# Tuning a minibinder against a bacterial prolyl isomerase

A tyrosine stands out at the binding site on this bacterial peptidyl-prolyl cis-trans isomerase, forming hydrogen bonds with both a loop and a helix of a 64-residue minibinder. Around it lie an aromatic pocket and glycine-rich loops.

The target: MKKIFFCLTLTLATLLTGCGGGSNNTPSGPTLLQTTDTLVGTGASAVAGNTLTVNYTGWLYDATAAQNHGKQFDSSVGRAPFSFKLGAGQVIAGWDQGMVGMKVGGKRTLIIPSALGYGSSGAGGGLIPPNAALVFDVELIAIQ

The starting binder: SMNPEEAEEFIREMLNFNAKEFREELRGRRFSDEELREINSRNFPFFSSKMHEYLLEYVKRELQ

This is the structural model for those sequences.
Amino acid sequence: MKKIFFCLTLTLATLLTGCGGGSNNTPSGPTLLQTTDTLVGTGASAVAGNTLTVNYTGWLYDATAAQNHGKQFDSSVGRAPFSFKLGAGQVIAGWDQGMVGMKVGGKRTLIIPSALGYGSSGAGGGLIPPNAALVFDVELIAIQ
Amino acid sequence: SMNPEEAEEFIREMLNFNAKEFREELRGRRFSDEELREINSRNFPFFSSKMHEYLLEYVKRELQ
Repeated sequence: MKKIFFCLTLTLATLLTGCGGGSNNTPSGPTLLQTTDTLVGTGASAVAGNTLTVNYTGWLYDATAAQNHGKQFDSSVGRAPFSFKLGAGQVIAGWDQGMVGMKVGGKRTLIIPSALGYGSSGAGGGLIPPNAALVFDVELIAIQ
Repeated sequence: SMNPEEAEEFIREMLNFNAKEFREELRGRRFSDEELREINSRNFPFFSSKMHEYLLEYVKRELQ
């Protein structure tokens, strides 16, 4: 899928209107996975098949909140880091897609559309509502 | 797709390493499948749907 580059070249006003203004249409949250490196690591780069060890914090997406941090629903901070095999379907698709290319020591924010999270089912008995987009801050501790 | 043996190993390692509160929540009574799905998804909200299928089966067999 083409990135924001197409939106940027189309129109200045259309981009702003398409992103925030006056739309009465669904969807109410992001429709595409967005990743932002908040710290670029100096170590090895993650690829599918690697086992990653991460720290993370997760929030519901809230368009009106700072950094889109809605209600926090989980965090590994203050506990042991979490390990998983990248690209193996052990975790939600937004993680499997969004952490590719992270470097050890790096930090990345993932804004995950509901289709790459829990979709219309939600999770946690309402902890993650149906059709909720998610925000994760992730720190890559190690690749194995 | 994920091989069942790998999924079970991943679950065992994760539960042994960093799931003390989850194990304690399950101790002391039996839960219905629906209750277990809620407990599981609350404790592991980043697991894929397929991984939640494996987790439910594991919990019913090993922790209930």

That tyrosine is target Y118. Binder residues 44 to 48, in the loop between helices 2 and 3, run past it and into the pocket, which is lined by target Y56, F82 and W95.

Every structure and binding outcome here comes from computation, not experiment. Each round mutates the baseline, meaning the best binder so far.

## Round 1: E6D/N18D

In binder helix 1, E6 grazes target K85, while N18 brushes target R79 and A80. Predicted affinity after E6D/N18D is about the same, so the baseline stays.

The shorter D6 has no lasting contact, and D18 rests on target A80 with a hydrogen bond to its backbone. These changes may be unimportant, or they may cancel.

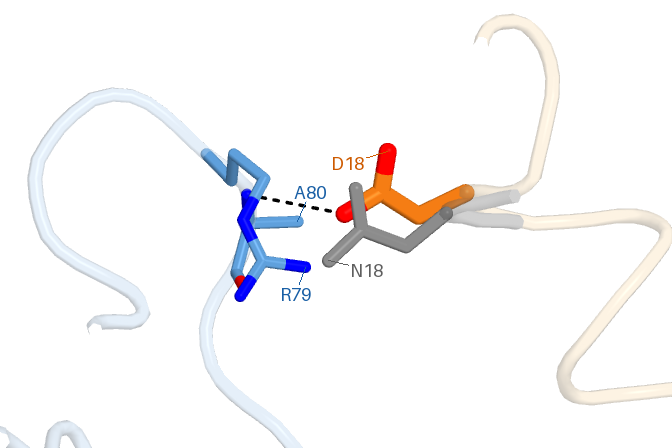
N18D beside target R79 and A80, with the old side chain gray, the new one orange and target residues blue. Here and below, any dashes link polar atoms that lie close in one sampled model; a bond that most other predictions lack is treated as absent in the text.

## Round 2: S48V

Binder loop residue S48 hydrogen-bonds to the backbone of target G89, pairs backbones with Q90 and leans on V91. Modelled engagement of the target wanes with S48V.

The variant cannot be placed reliably. Valine lacks serine's hydroxyl, and its branching may crowd this close approach to the target backbone.

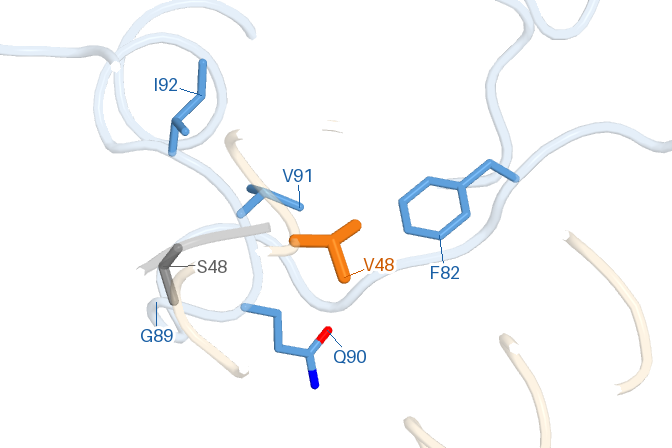
S48V laid onto the earlier design's pose, near target G89, Q90 and V91.

## Round 3: S41R/H52V

S41, in binder helix 2, touches target A123 and hydrogen-bonds to the G124 backbone. H52, in helix 3, hydrogen-bonds to target Y118. Here's the takeaway for S41R/H52V: predicted binding deteriorates.

No dependable pose emerges. Both mutations replace a hydrogen-bonding side chain, so either could be responsible.

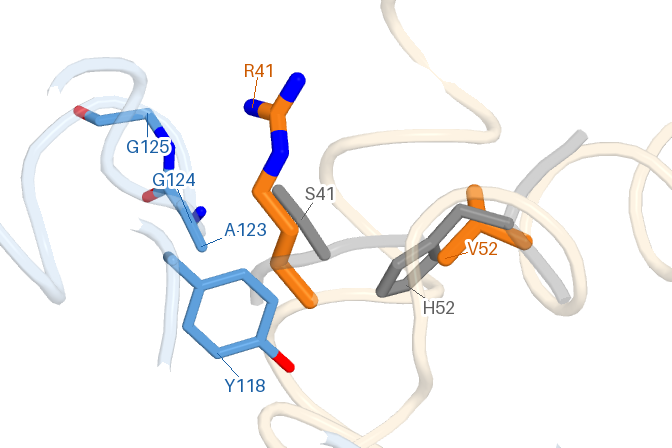
S41R/H52V with target Y118, A123, G124 and G125.

## Round 4: S41R

Now binder S41, the neighbour of target A123 and G124, changes alone. The S41R variant's computed affinity decreases.

Its placement is again uncertain. Arginine is enough to do harm, probably because it is too long for a spot so near the target loop. The effect of H52V remains unknown.

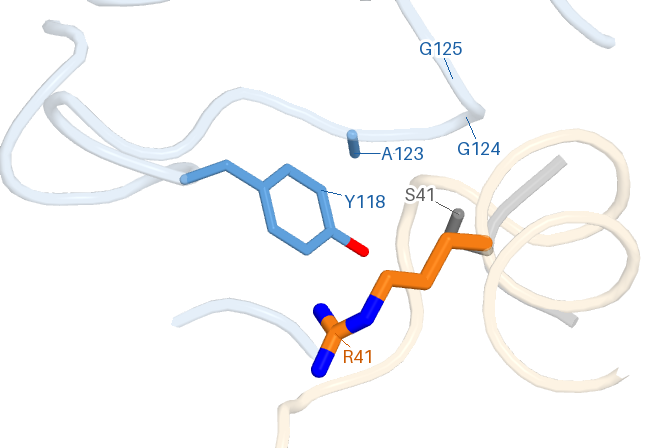
S41R near target Y118, A123, G124 and G125.

## Round 5: P45N/F47I

In the binder loop, P45 sits against target F73 and D74, and F47 against target F82. Both hydrogen-bond to target Y118 through their backbones. P45N/F47I is predicted to weaken binding.

There is no trustworthy pose to inspect. Losing proline's rigid ring could loosen the loop, and isoleucine's branch near the backbone could distort it, but the pair leaves these effects entangled.

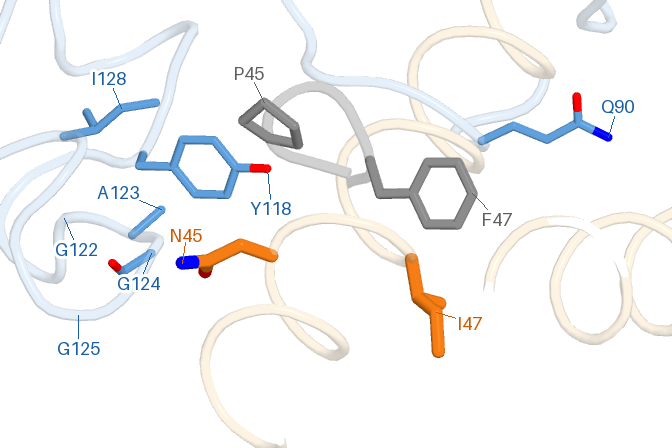
P45N/F47I laid onto the earlier design's pose, with target Q90, Y118 and I128.

## Round 6: F46Q

Binder F46 occupies the pocket formed by target Y56, F82 and W95. Its backbone hydrogen-bonds to target Y118 and to the I92 backbone. Predicted affinity after F46Q is greatly improved, and this variant becomes the baseline.

Q46 keeps the contacts with target F82, W95 and I92 and gains a hydrogen bond to Y56. Its backbone bond to Y118 drops out, while binder H52 now also rests against that tyrosine. An aromatic pocket can still contain a polar group, and glutamine probably wins by giving the Y56 hydroxyl a partner, which phenylalanine cannot do.

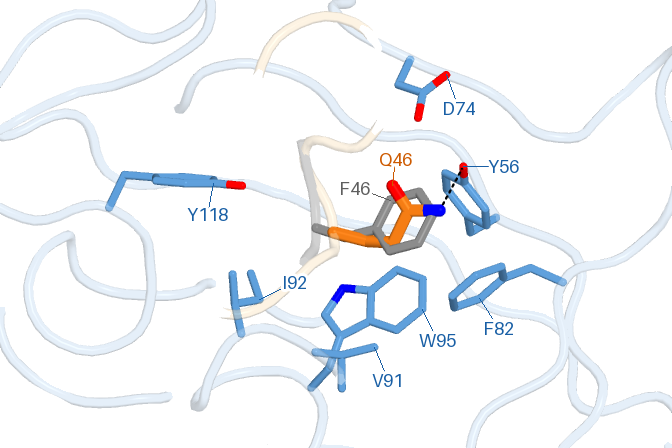
F46Q among target Y56, F82, I92, W95 and Y118.

## Round 7: F44W

Binder loop residue F44 meets target Y118 through a backbone hydrogen bond. Computed engagement wanes with F44W, so phenylalanine stays.

W44 only skims target F82 and Y118. Elsewhere, binder E6 gains a salt bridge to target K85, binder F10 reaches target S83, and binder Q46 settles against target Y56. These additions do not compensate, perhaps because the larger ring pulls the loop backbone out of its hydrogen bond.

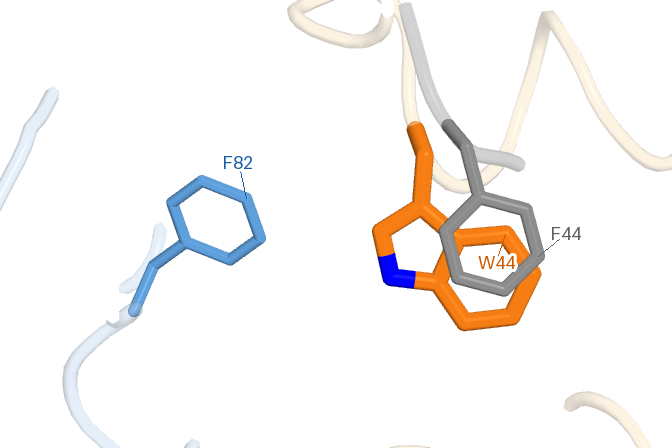
F44W beside target F82.

## Round 8: F17V/F47L

In this baseline, F17 of binder helix 1 has no consistent target contact. F47 lies against target F82, with its backbone bonded to Y118. The takeaway for F17V/F47L is that predicted binding improves by a wide margin. Both mutations join the baseline.

V17 lightly brushes target A80 and P81, while L47 keeps the contacts phenylalanine made. Smaller hydrophobic side chains may let the binder seat more comfortably, but the contacts do not explain so large a gain, and neither mutation can claim it alone.

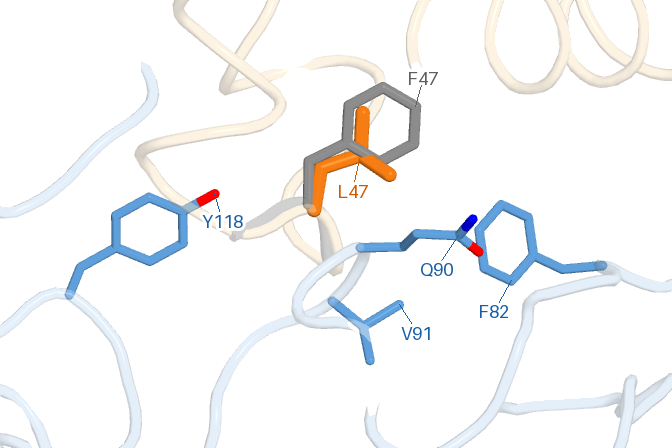
F47L with target F82, Q90, V91 and Y118.

## Round 9: N16K/E38I

N16, in binder helix 1, makes no lasting contact, while E38, in helix 2, rests on target G125. The N16K/E38I variant's expected affinity decreases sharply.

Neither new side chain holds on to the target. The G125 contact is gone and the binder's net charge shifts in the positive direction, but neither clearly accounts for such a drop.

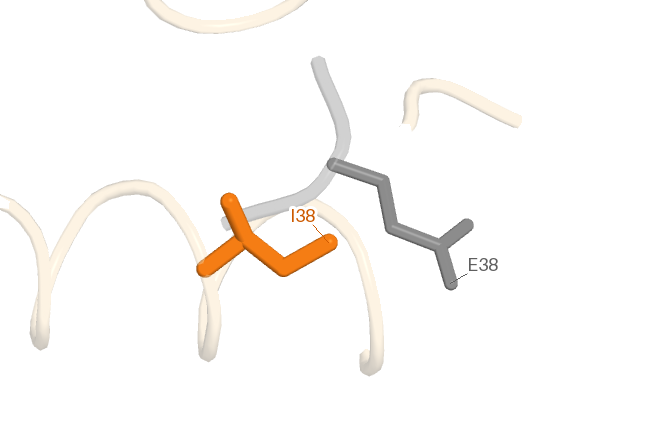
E38I with the old binder laid onto the new pose, and no target residue near enough to draw.

## Round 10: E38Q/H52W

Binder E38 touches target G125, and binder H52 both leans on and hydrogen-bonds to target Y118. What E38Q/H52W does to modelled binding is weaken it severely.

The complex has no reliable arrangement. Glutamine is close to glutamate in size, so the bulky tryptophan is the likelier culprit, though the pair cannot prove it.

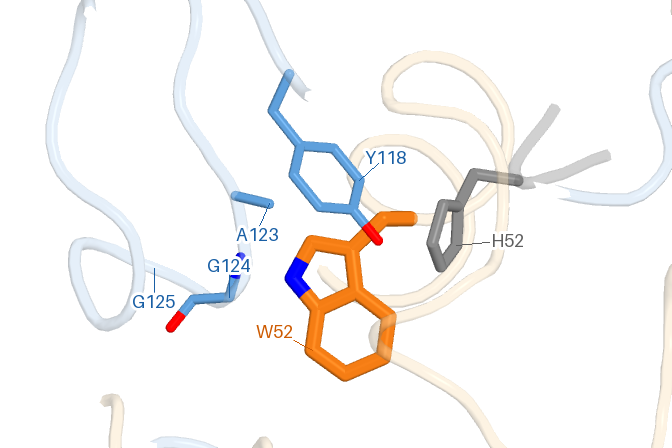
H52W near target Y118, A123, G124 and G125.

## Round 11: N16K

Binder N16, which has no regular partner on the target, changes by itself. Predicted affinity after N16K is essentially unchanged, and the baseline keeps asparagine.

K16 finds no partner either. The loss in round 9 therefore seems to require E38I, alone or in combination with the lysine.

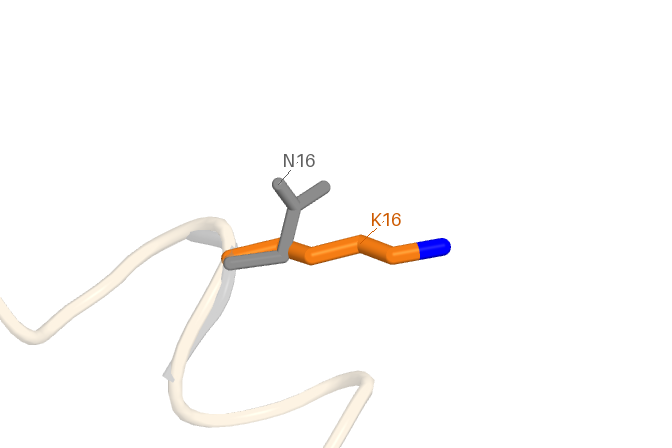
N16K, with no target residue close enough to show.

## Round 12: A19G/E38I

A19, in binder helix 1, has no sustained target contact, and binder E38 lies against target G125. Modelled engagement intensifies with A19G/E38I, and both mutations are carried forward.

This time I38 keeps the G125 contact. G19 stays off the interface, but its neighbour N18 gains a hydrogen bond to the backbone of target P81, while binder L47 loses touch with target F82. Glycine may give helix 1 room to adjust, although this round does not separate the two mutations.

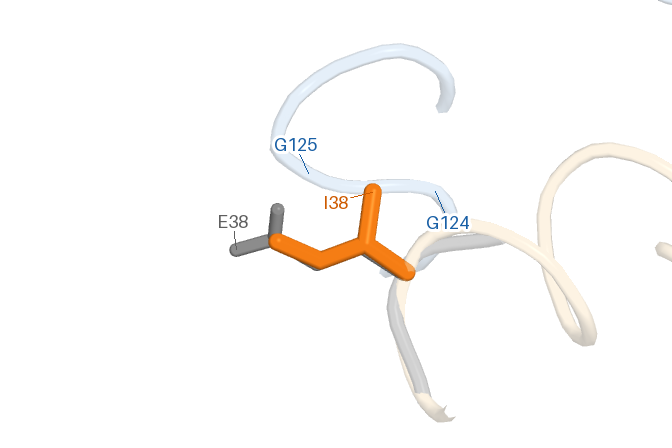
E38I beside target G124 and G125.

## Round 13: S41V

Binder S41 still nestles against target A123 and hydrogen-bonds to the G124 backbone. Here's the takeaway for S41V: computed binding deteriorates badly.

V41 makes no stable contact, and the whole binder shifts. Binder N18 loses its bonds to the backbone of target A80 and P81, and binder R42 leaves target L127. With both arginine and valine faring poorly, this position appears to need serine's small size and hydroxyl.

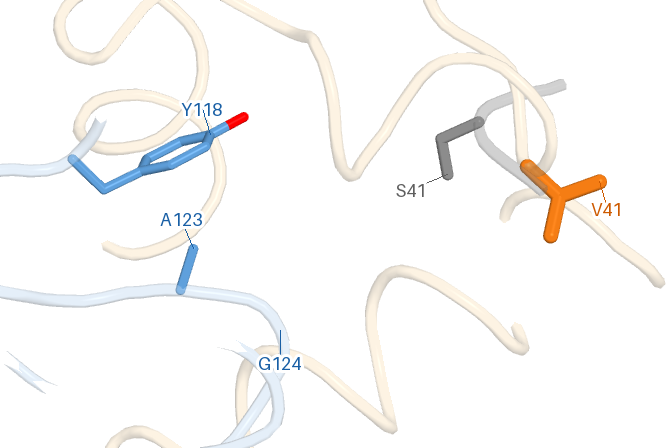
S41V with target Y118, A123 and G124.

## Round 14: Q46H/M51I

Binder Q46 hydrogen-bonds to target Y56 and contacts F82, W95 and the I92 backbone. M51, in binder helix 3, lies on target Q90. The Q46H/M51I variant's predicted affinity is roughly maintained, and the baseline stands.

H46 preserves glutamine's contacts and also presses against Y56, I51 still meets Q90, and binder L47 regains target F82. Histidine's hydrogen bond supports the idea that the pocket rewards a polar partner for Y56, whether an amide or a ring.

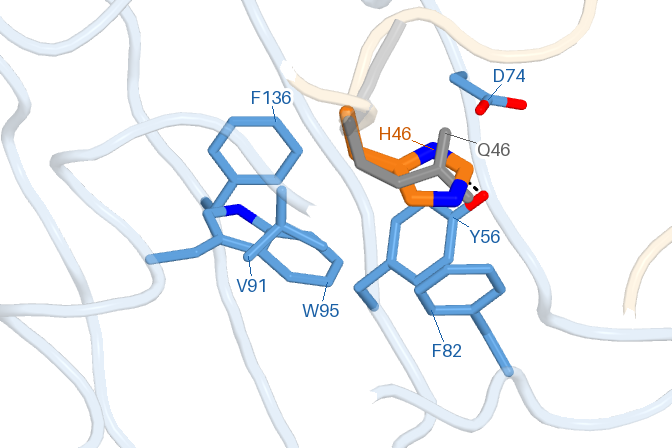
Q46H among target Y56, F82, W95 and F136.

## Round 15: S48F

Binder S48 hugs target G89, Q90 and V91, hydrogen-bonding to that loop's backbone. S48F is predicted to weaken binding greatly.

As with valine, no convincing pose is found. Both replacements remove the hydroxyl and add bulk, and a phenyl ring probably has nowhere to go.

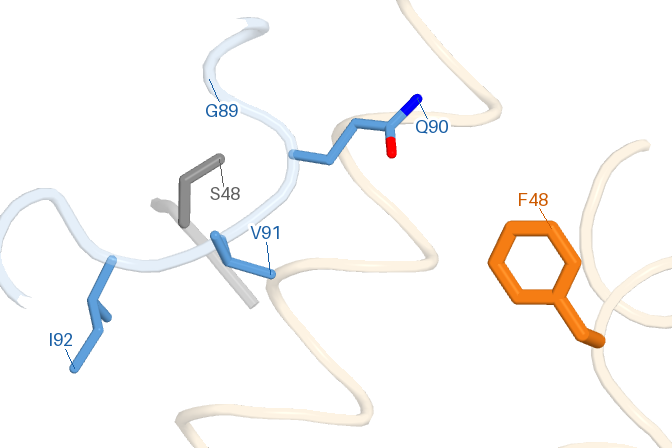
S48F laid onto the earlier design's pose, against target G89, Q90, V91 and I92.

## Round 16: P45M/L47F

Binder P45 rests on target F73 and D74, and the backbones of P45 and L47 both bond to target Y118. Computed affinity after P45M/L47F is much reduced.

Locally, little looks amiss: M45 keeps proline's contacts and adds target I128, while F47 touches target F82 and retains its Y118 bond. Farther away, binder N18 loses its bond to target P81, and binder S41 slips off target A123. A looser or bulkier loop may disturb how the helices sit.

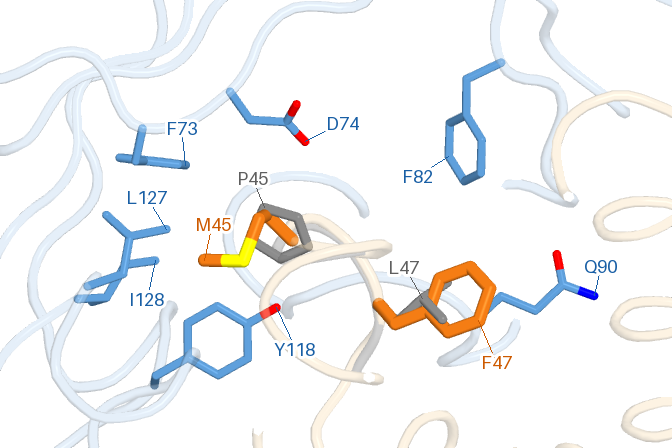
P45M/L47F with target F73, D74, F82, Y118 and I128.

## Round 17: I38N/P45E

Binder I38 touches target G125, while binder P45 contacts target F73, D74 and Y118. Predicted engagement falls steeply with I38N/P45E.

The variant has no well-defined pose. Glutamate would bring a negative charge near target D74 and remove proline's constraint on the backbone. Either could hurt, and I38N may contribute too.

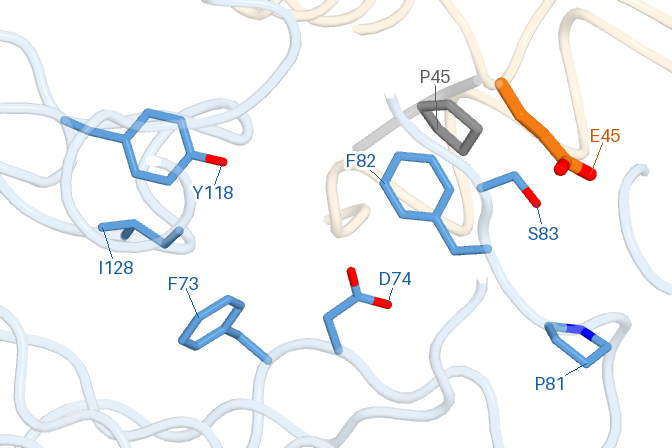
P45E near target F73, D74, F82 and Y118.

## Round 18: I38E

Binder I38, resting on target G125, returns to glutamate while G19 stays. The takeaway for I38E is that modelled binding holds about steady, so the baseline keeps isoleucine.

E38 makes the same G125 contact. Because undoing E38I costs little, the gain in round 12 most likely belongs to A19G. The contacts still leave the steep loss in round 9 unexplained.

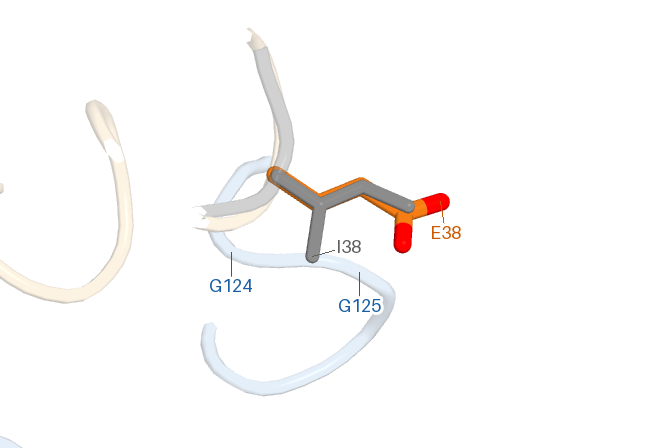
I38E beside target G124 and G125.

## The best design: F17V/A19G/E38I/F46Q/F47L

The round 12 baseline is the overall best, with predicted binding far stronger than the start's.

Its sequence: SMNPEEAEEFIREMLNVNGKEFREELRGRRFSDEELRIINSRNFPQLSSKMHEYLLEYVKRELQ

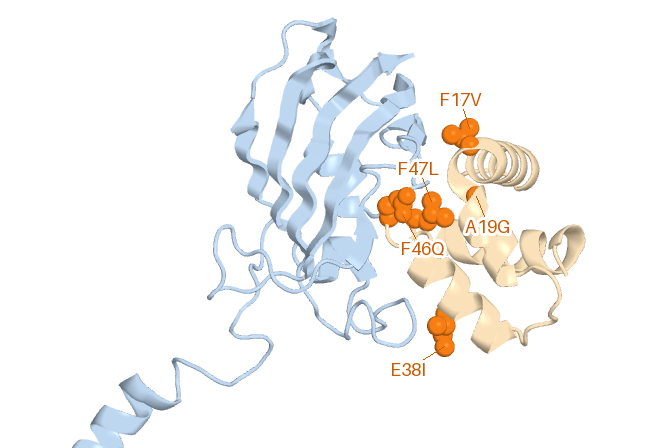
The whole final complex, with the target pale blue, the binder pale orange and side chains that differ from the start as orange spheres.

## What this target wants

The predictions favor a binder loop that presents its backbone to target Y118 and puts a polar side chain in the aromatic pocket. At binder position 46, that means glutamine bonded to target Y56, with histidine comparable when paired with M51I. Proline is favored at 45 and leucine at 47, although both positions change only alongside other mutations.

On either side, the predictions favor serine at binder positions 41 and 48, where a small hydroxyl-bearing side chain can reach the backbone of the target's loops. Binder H52 is worth keeping against Y118, again on evidence from paired mutations. Helix 1 adds support: binder F10 and M14 cover target F82, binder N18 bonds to the backbone of target A80 and P81, and binder E21 forms a salt bridge with target R79. Glycine at binder position 19 seems to help indirectly, and with it in place, position 38 accepts isoleucine or glutamate.

The predictions disfavor larger side chains at binder positions 41 and 48, tryptophan at 44, and every tested combination that replaces P45 or H52.